How does an antibody hold a surface where opposite charges sit side by side? This site, on an OB domain-containing protein, placed lysines and an arginine near two glutamates, with an exposed tyrosine close by. Covering charged groups takes away their water, so a binder had to offer suitable partners without repelling their neighbours.

The target sequence was: MDTITRFSLLSIVLGLTGLYFISNLEPELVKISEIDKTYLNKIVSTSGKVRNLYISNSSTLFLVLEENGKKIDVVMFRASNINLGKGDYVLVKGEVCLYKNKLEIIAREIKKL

The starting antibody Fv was: VH: QVQLQESGPGLVAPSQSLSITCTVSGFSLTFYDVNWVRQPPGKGLEWLGMIWDDGDTSYNSALKSRLSISKDNSKSQVFLKMNSLHTDDTARYYCARHESENMDYWGQGTTLTVSS VL: DIVLTQSPASLSASVGETVTITCRASGNVYNWLAWYQQKQGKSPQLLVYYGSNLADGVPSRFSGSGSGTQYSLKINSLQPDDFGSYYCQHTMSWPYTFGGGTKLEIK

Here is the predicted structure of the unmutated complex.
């Protein structure tokens, strides 16, 4: 095995290792009040109280979270076995998106605190 | 000016039912939640429950079987009903507006005495 | 239920002194903690919400602090009008609960 092949294999391993560590970074915990358009397409963690919730026939969960007088909409697709209610305090991990000129979070994970 | 005022029967016999009315002014019940809190004589505060702006309710689980909260948005009134009264239910009963996180405006309270 | 334990249960102080009242929660309340003042014969009044935010019209000599399970209300330069009872309250989970109260009396 020549030197160029060994160096190429090492570079591939280092690159894959780096990508693995980046993919496991925890998203920044951001207050609802601080989520603006600078967070579009970014993964955030945020916390709040469930102001309202609704589950559609297609198992899509719609939440309104509130903290300190500020609100944000949260959507979670294929949400099964949800044990949440109004007034629950939750941590949401998801992507900030723009829908009909309003910010929302597409949740990947919701944890009741 | 935001104001809340409770009115109730004052004296009720044990095993009977309580009905207290909270009349509000200076804000709309369609935008604010309202809590009920009681305080036995010489003692601390106990949260009873709340009615949300959309009419849903949340209750103290210890009292949930005896307690009912409702409202009439058009009359600016919130109602507290409690069945099967005991002498331990003797207290001053308050309604309070819920803004964001906490109770920012309180009524003066009304005293209920449960005595045979 | 989350239990809130206030210390001290009663406190005597003079006008102009600084006092601190503490509130310990049996579980994390994530700053969902408020402080109320109740003067004798009167309704409670909100002083502090979300751990440290002053309610409208509350003098800056009042301050709230803490996190997790430990919270404090500090009153600088006591005034005659500050004597009464103080309650902490959480809204973290159901049911909402109040601390047992702290009675602040003139010395």
């Amino acid at each position: 095995m020549d030197t160029i092949t060994r160096f190429s294999l090492l570079s591939i391993v280092l690159g894959l290792t780096g990508l693995y560590f980046i993919s496991n970074l925890e998203p920044e915990l951001v207050k609802i009040s601080e989520i603006d358009k600078t967070y579009l397409n970014k993964i955030v963690s945020t916390s709040g109280k469930v102001r309202n919730l609704y589950i559609s026939n297609s198992s899509t969960l719609f939440l309104v979270l509130e903290e300190n007088g500020k609100k944000i909409d949260v959507v979670m697709f294929r949400a099964s076995n949800i044990n949440l209610g109004k007034g629950d305090y939750v941590l949401v991990k998801g992507e900030v998106c723009l829908y009909k000129n309003k910010l929302e979070i597409i949740a990947r994970e919701i944890k009741k605190l | 000016q935001v104001q809340l005022q409770e009115s109730g029967p004052g004296l009720v016999a044990p095993s009977q039912s309580l009905s207290i009315t909270c009349t509000v002014s200076g804000f709309s019940l369609t935008f604010y939640d309202v809590n009920w809190v009681r305080q036995p004589p010489g003692k601390g505060l106990e949260w009873l429950g709340m009615i949300w702006d959309d009419g849903d309710t949340s209750y103290n689980s210890a009292l949930k079987s005896r307690l009912s909260i409702s409202k009439d948005n058009s009359k600016s009134q919130v109602f507290l009903k409690m069945n099967s009264l005991h002498t331990d239910d003797t207290a001053r009963y308050y309604c309070a507006r819920h803004e964001s996180e906490n109770m920012d405006y309180w009524g003066q309270g009304t005293t209920l005495t449960v005595s045979s | 239920d989350i239990v809130l334990t206030q210390s001290p249960a009663s406190l005597s102080a003079s006008v102009g002194e600084t006092v601190t009242i503490t509130c310990r929660a049996s579980g994390n309340v994530y700053n969902w903690l408020a402080w109320y003042q109740q003067k004798q014969g009167k309704s409670p009044q909100l002083l502090v919400y979300y751990g440290s935010n002053l309610a409208d019209g509350v003098p800056s000599r009042f301050s709230g602090s803490g996190s997790g399970t430990q919270y404090s209300l500090k009153i600088n330069s006591l005034q005659p009008d500050d004597f009464g009872s103080y309650y902490c309250q959480h809204t973290m989970s159901w049911p909402y609960t109040f601390g047992g109260g702290t009675k602040l009396e003139i010395k």

Nothing here was measured; all structures and binding effects were computational predictions. Residues were numbered sequentially along each chain.

In the starting model, heavy-chain aspartates paired with target R51 and K86, while light-chain aromatics lay against target K49, E67 and Y89. Each variant was built on the running best and compared with it.

## Variant 1: CDR-H2 and CDR-L2

Heavy-chain D56Y with light-chain N53H was predicted to be deleterious. The aspartate had formed a salt bridge with target K86, while the asparagine had only grazed target N68. The variant could not be placed reliably on the target. Either new ring may have fitted poorly, but their effects could not be separated.

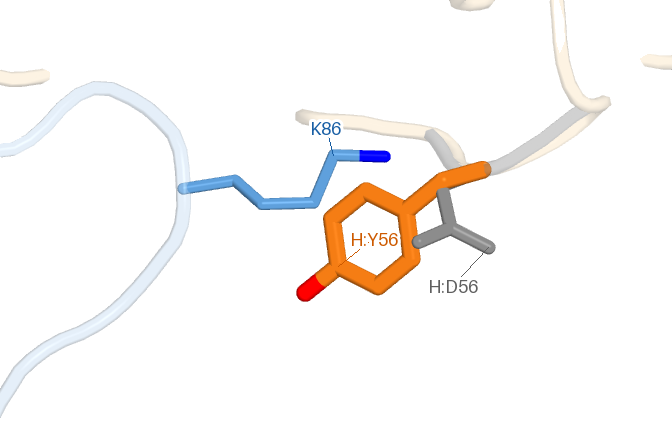
Heavy-chain D56Y is overlaid on the earlier pose near target K86, with the old side chain gray, the new one orange and the target blue. The close-ups each come from a single predicted structure, whose polar contacts are dashed; only those that persist from model to model count as bonds in the text.

## Variant 2: CDR-H1 and CDR-L2

Pairing heavy-chain D33G with light-chain Y50F was also predicted to be deleterious. Glycine removed the carboxylate that had met target R51, and phenylalanine removed the hydroxyl from a residue hydrogen-bonded to target E67. Losing either partnership might have mattered, though no dependable complex emerged. The start remained the running best.

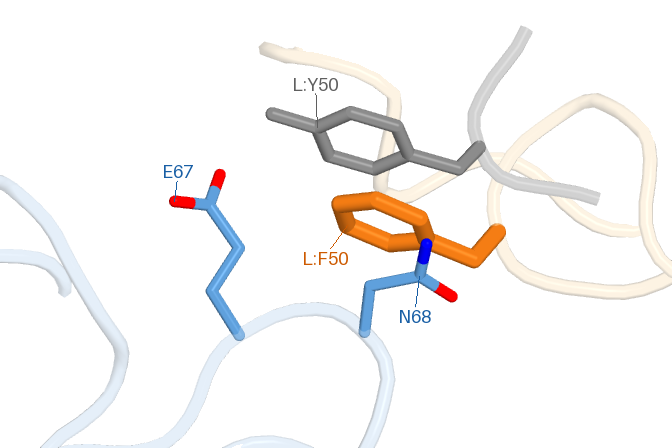
Light-chain Y50F is shown beside target E67 and N68.

## Variant 3: CDR-L3

Light-chain W94F was predicted to be beneficial and became the running best. Tryptophan had rested on target G87, whereas phenylalanine only brushed target K86 and G87. Light-chain Y50 also stopped packing against target E67, although their hydrogen bond survived. These reduced contacts did not explain the gain; perhaps the smaller ring was easier to accommodate.

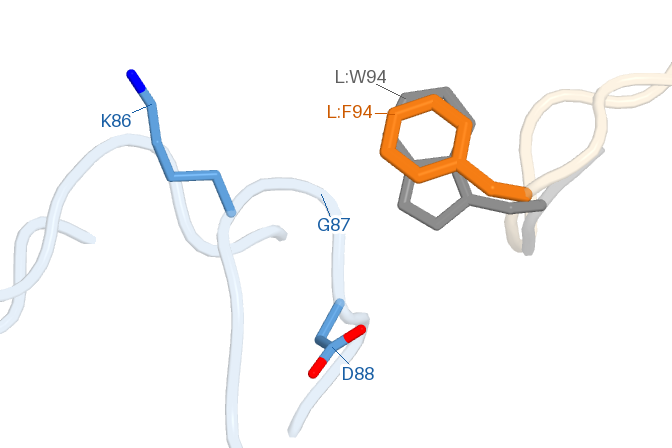
Light-chain W94F is shown with target K86, G87 and D88.

## Variant 4: CDR-L3

For light-chain M92F, the prediction was strongly deleterious. Methionine had lain against target Y89 and L113, and its replacement left the binding geometry uncertain. A flexible thioether can adapt where a rigid ring cannot, so phenylalanine may have been a poor fit among the neighbours it had in this design.

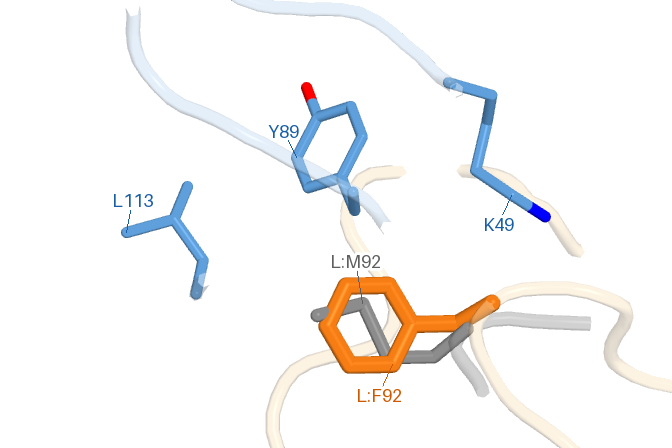
Light-chain M92F appears near target K49, Y89 and L113.

## Variant 5: CDR-L1

Light-chain Y30L was predicted to be strongly deleterious. This tyrosine had also packed against target Y89 and L113, and no reliable placement was found with leucine. Hydrophobicity alone seemed insufficient, since a short, branched side chain probably could not reproduce the reach and flat face of a ring.

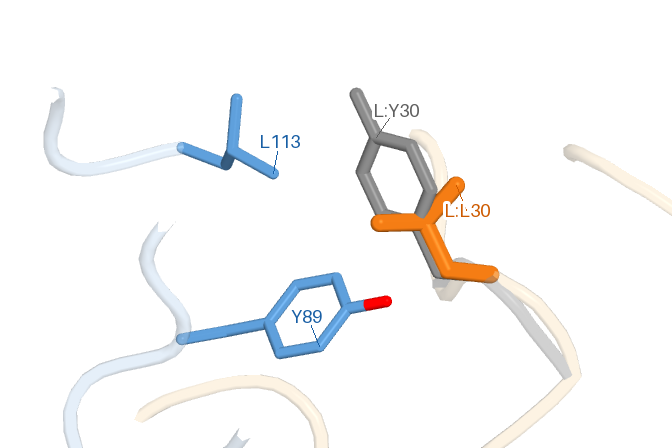
Light-chain Y30L is overlaid on the earlier pose beside target Y89 and L113.

## Variant 6: Both chains

Heavy-chain D53N and D56Y, together with light-chain Y30N and M92K, were predicted to be highly deleterious. The aspartates had formed salt bridges with target R51 and K86, respectively, and both light-chain residues had covered target Y89 and L113. The variant thus removed complementary charges while offering polar groups to a hydrophobic patch. Its pose was uncertain, and no single substitution could be blamed.

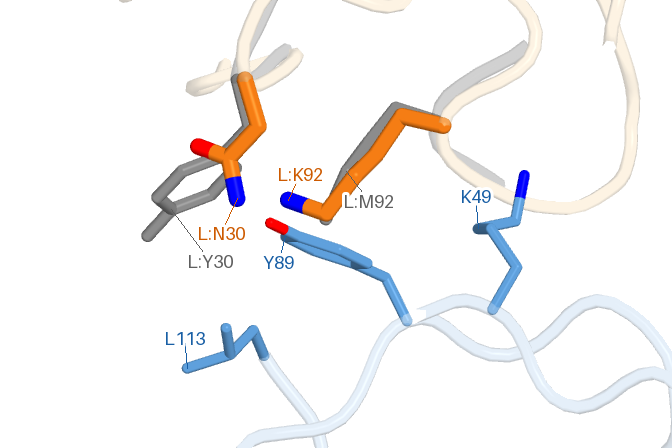
Light-chain M92K and Y30N are overlaid on the earlier pose near target K49, Y89 and L113.

## Variant 7: Both chains

Heavy-chain W52E and E101K came with light-chain Y50H and M92W, and the predicted effect was strongly deleterious. Heavy-chain W52 had spanned target R51, K86 and G87, and heavy-chain E101 by now paired with target K49. Light-chain Y50 had hydrogen-bonded to target E67, and light-chain M92 had touched target Y89 and L113. Lost packing, added bulk and a lysine facing a lysine were all plausible causes, but no trustworthy complex was available to examine.

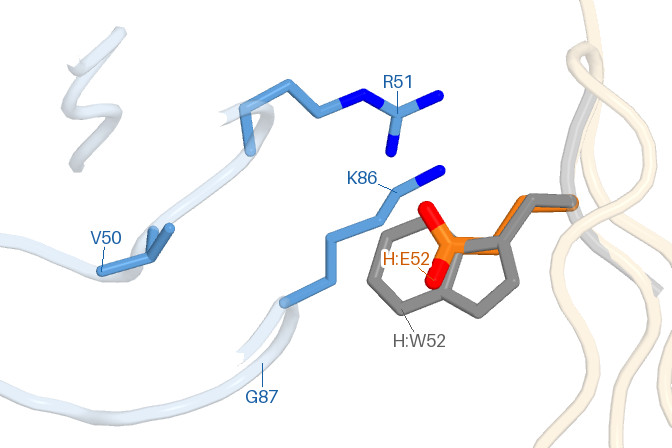
Heavy-chain W52E is overlaid on the earlier pose with target V50, R51, K86 and G87.

## Variant 8: CDR-H2

Together, heavy-chain D53F and D54Y were predicted to be severely deleterious. The aspartates had paired with target R51 and K86, respectively, and the variant had no well-defined pose. Aromatic rings can interact with cations, but this pair apparently could not stand in for two small carboxylates. Variant 3 was still the running best.

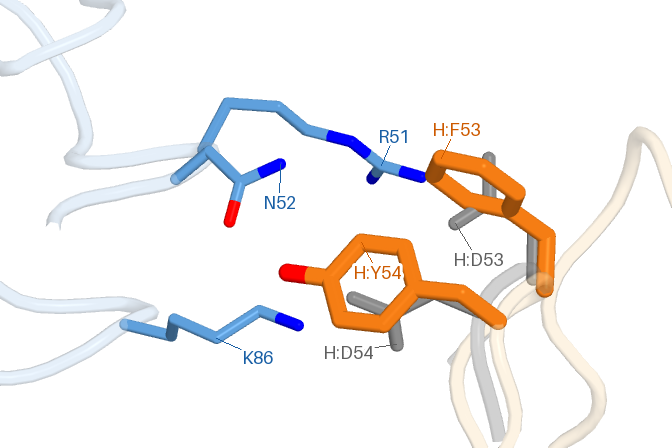
Heavy-chain D53F and D54Y are overlaid on the earlier pose near target R51, N52 and K86.

## Variant 9: CDR-H3

Heavy-chain H98A was predicted to be beneficial and was carried forward. Neither histidine nor alanine made a persistent contact with the target. Elsewhere, however, heavy-chain S100 gained a hydrogen bond to target E66, light-chain N53 gained one to target N68, and light-chain Y50 again packed against target E67. The benefit was presumably indirect, with a smaller side chain allowing the surrounding loops to settle.

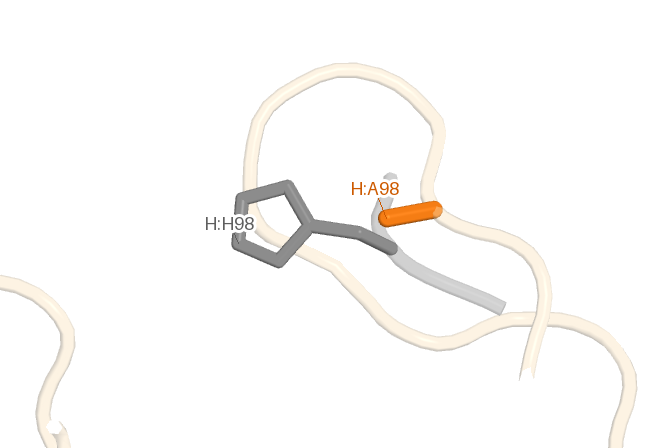
Heavy-chain H98A is shown with no target residue close enough to draw.

## Variant 10: CDR-H1

Heavy-chain D33E was predicted to be roughly neutral and was not kept. Glutamate preserved the charge but, one methylene longer, lost the salt bridge to target R51. That arginine also lost contact with heavy-chain W52 and D53, and heavy-chain S100 released target E66. In exchange, heavy-chain E101 paired with target R51, and light-chain W32 hydrogen-bonded to target E67. Gains and losses may have cancelled.

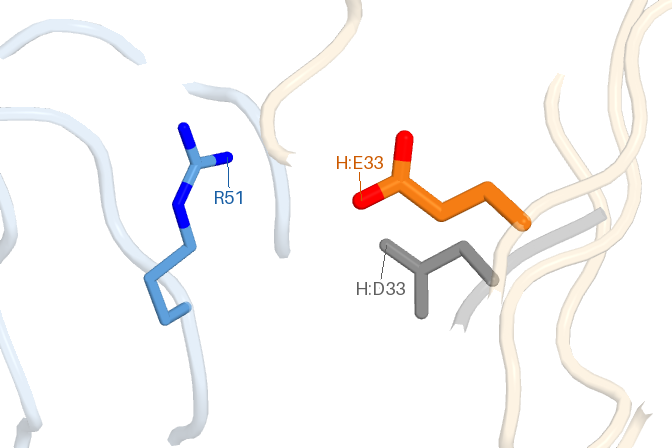
Heavy-chain D33E is shown beside target R51.

## Variant 11: CDR-H3 and CDR-L1

The combination of heavy-chain E101D and light-chain Y30F, predicted to be beneficial, became the running best. The glutamate had paired with target K49 but sat close to the like charge of target E66. Aspartate kept the salt bridge without that close approach, and phenylalanine kept the packing against target Y89. New hydrogen bonds joined light-chain W32 to target E67 and light-chain Y96 to target K49. Reduced repulsion was a plausible reason, although neither substitution was tested alone.

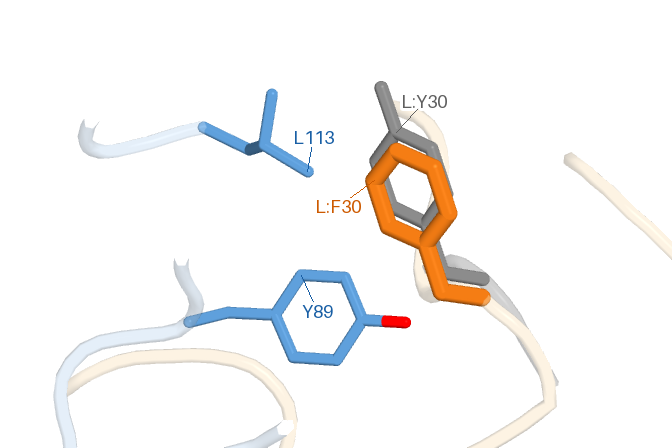
Light-chain Y30F appears with target Y89 and L113.

## Variant 12: CDR-L2

With light-chain N53Y, the predicted effect was deleterious. Tyrosine hydrogen-bonded to target N68, as asparagine had, and added packing there, while light-chain W32 lost its hydrogen bond to target E67. The larger residue may have shifted its neighbours, but the contacts alone did not settle the cause.

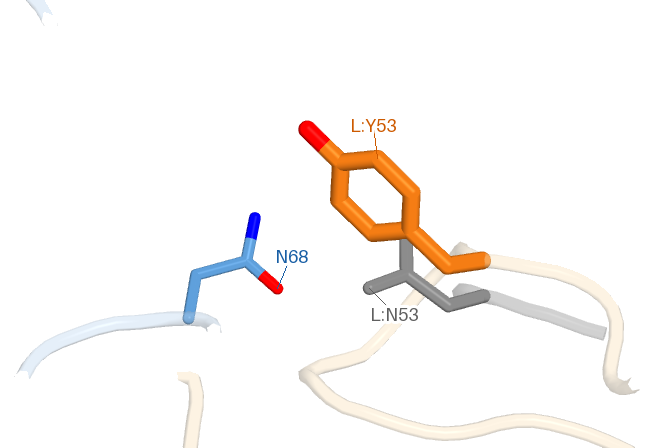
Light-chain N53Y is shown next to target N68.

## Variant 13: CDR-L3

Light-chain Y96E was predicted to be strongly deleterious. Tyrosine had hydrogen-bonded to target K49, and although glutamate could in principle pair with lysine, no convincing pose resulted. This position commonly lies where the antibody's chains meet, so replacing a ring with a charge may have disturbed their packing.

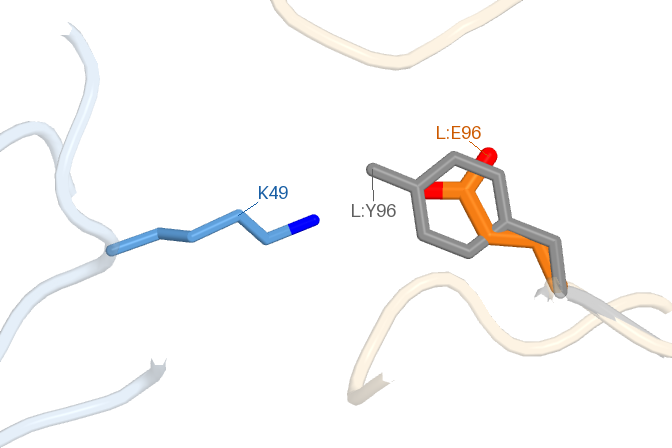
Light-chain Y96E is overlaid on the earlier pose beside target K49.

## Variant 14: Both chains

Heavy-chain D56A with light-chain F30Y, M92F and Y96F was predicted to be beneficial, and all four were carried forward. Alanine traded the salt bridge with target K86 for packing against it. Light-chain Y30 and F92 both lay against target Y89, like their predecessors, while light-chain F96 lost the hydrogen bond to target K49 and only skimmed it. Light-chain W32 gained packing against target E66 and lost its hydrogen bond to target E67.

Those lost polar contacts were apparently dispensable here. M92F, strongly deleterious in the earlier prediction, was now accommodated, perhaps because its surroundings had changed. No single substitution could take the credit.

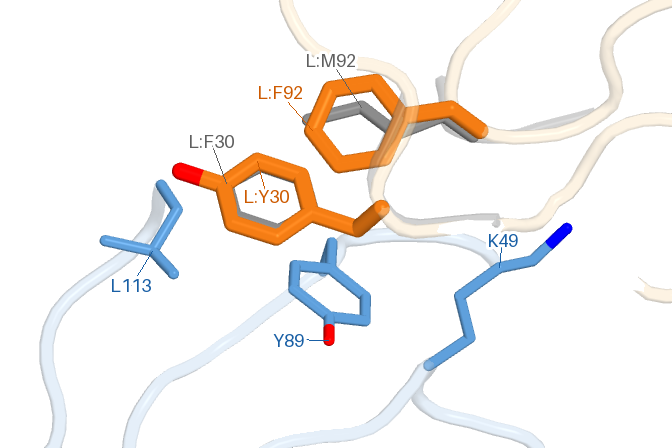
Light-chain M92F and F30Y are shown with target K49, Y89 and L113.

## Variant 15: CDR-L2

Light-chain Y50N was predicted to be highly deleterious and was discarded. Tyrosine had hydrogen-bonded to target E67 and packed against both it and target N68. Asparagine bonded to and touched only the latter, suggesting that it was too short to engage the glutamate.

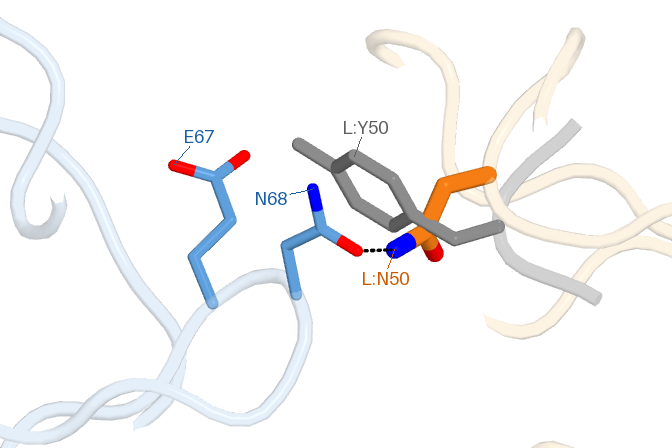
Light-chain Y50N appears beside target E67 and N68.

## What the predictions favored

Variant 14 was the overall best, with a confidently modelled interface and far better predicted binding than the start. It carried heavy-chain D56A, H98A and E101D, and light-chain M92F, W94F and Y96F.

Its sequence was: VH: QVQLQESGPGLVAPSQSLSITCTVSGFSLTFYDVNWVRQPPGKGLEWLGMIWDDGATSYNSALKSRLSISKDNSKSQVFLKMNSLHTDDTARYYCARAESDNMDYWGQGTTLTVSS VL: DIVLTQSPASLSASVGETVTITCRASGNVYNWLAWYQQKQGKSPQLLVYYGSNLADGVPSRFSGSGSGTQYSLKINSLQPDDFGSYYCQHTFSFPFTFGGGTKLEIK

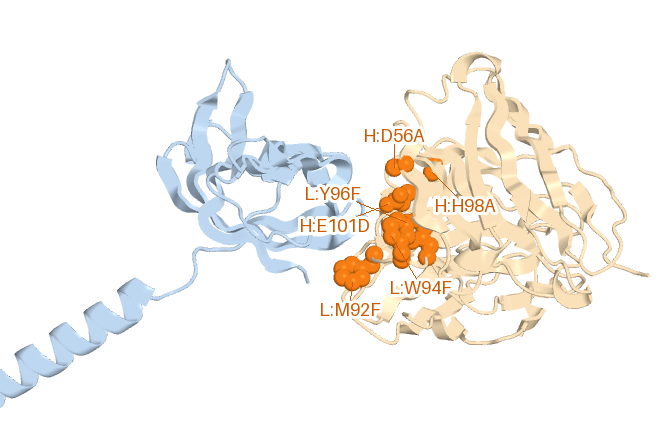
The final complex shows the target in pale blue and the binder in pale orange, with side chains that differ from the start as orange spheres.

On the heavy chain, the predictions favored short acidic side chains: heavy-chain D33 and D53 for target R51, heavy-chain D54 for target K86, and heavy-chain D101 for target K49. Heavy-chain W52 supplied a broad packing surface, and heavy-chain S100 a hydrogen bond to target E66. Alanine was favored at heavy-chain position 98 and accepted at 56.

On the light chain, they favored aromatics: a ring at light-chain position 30 against target Y89, light-chain W32 across the mixed charges, and light-chain Y50 reaching target E67. Light-chain N53 and the backbone of light-chain T91 added hydrogen bonds to target N68 and K49, respectively. Phenylalanine was preferred to tryptophan at light-chain position 94, but was supported at 92 and 96 only in combination.

The predictions argued against swapping the heavy-chain aspartates for bulky rings, enlarging light-chain N53, placing an acid at light-chain position 96, or giving up the rings at light-chain positions 30 and 50.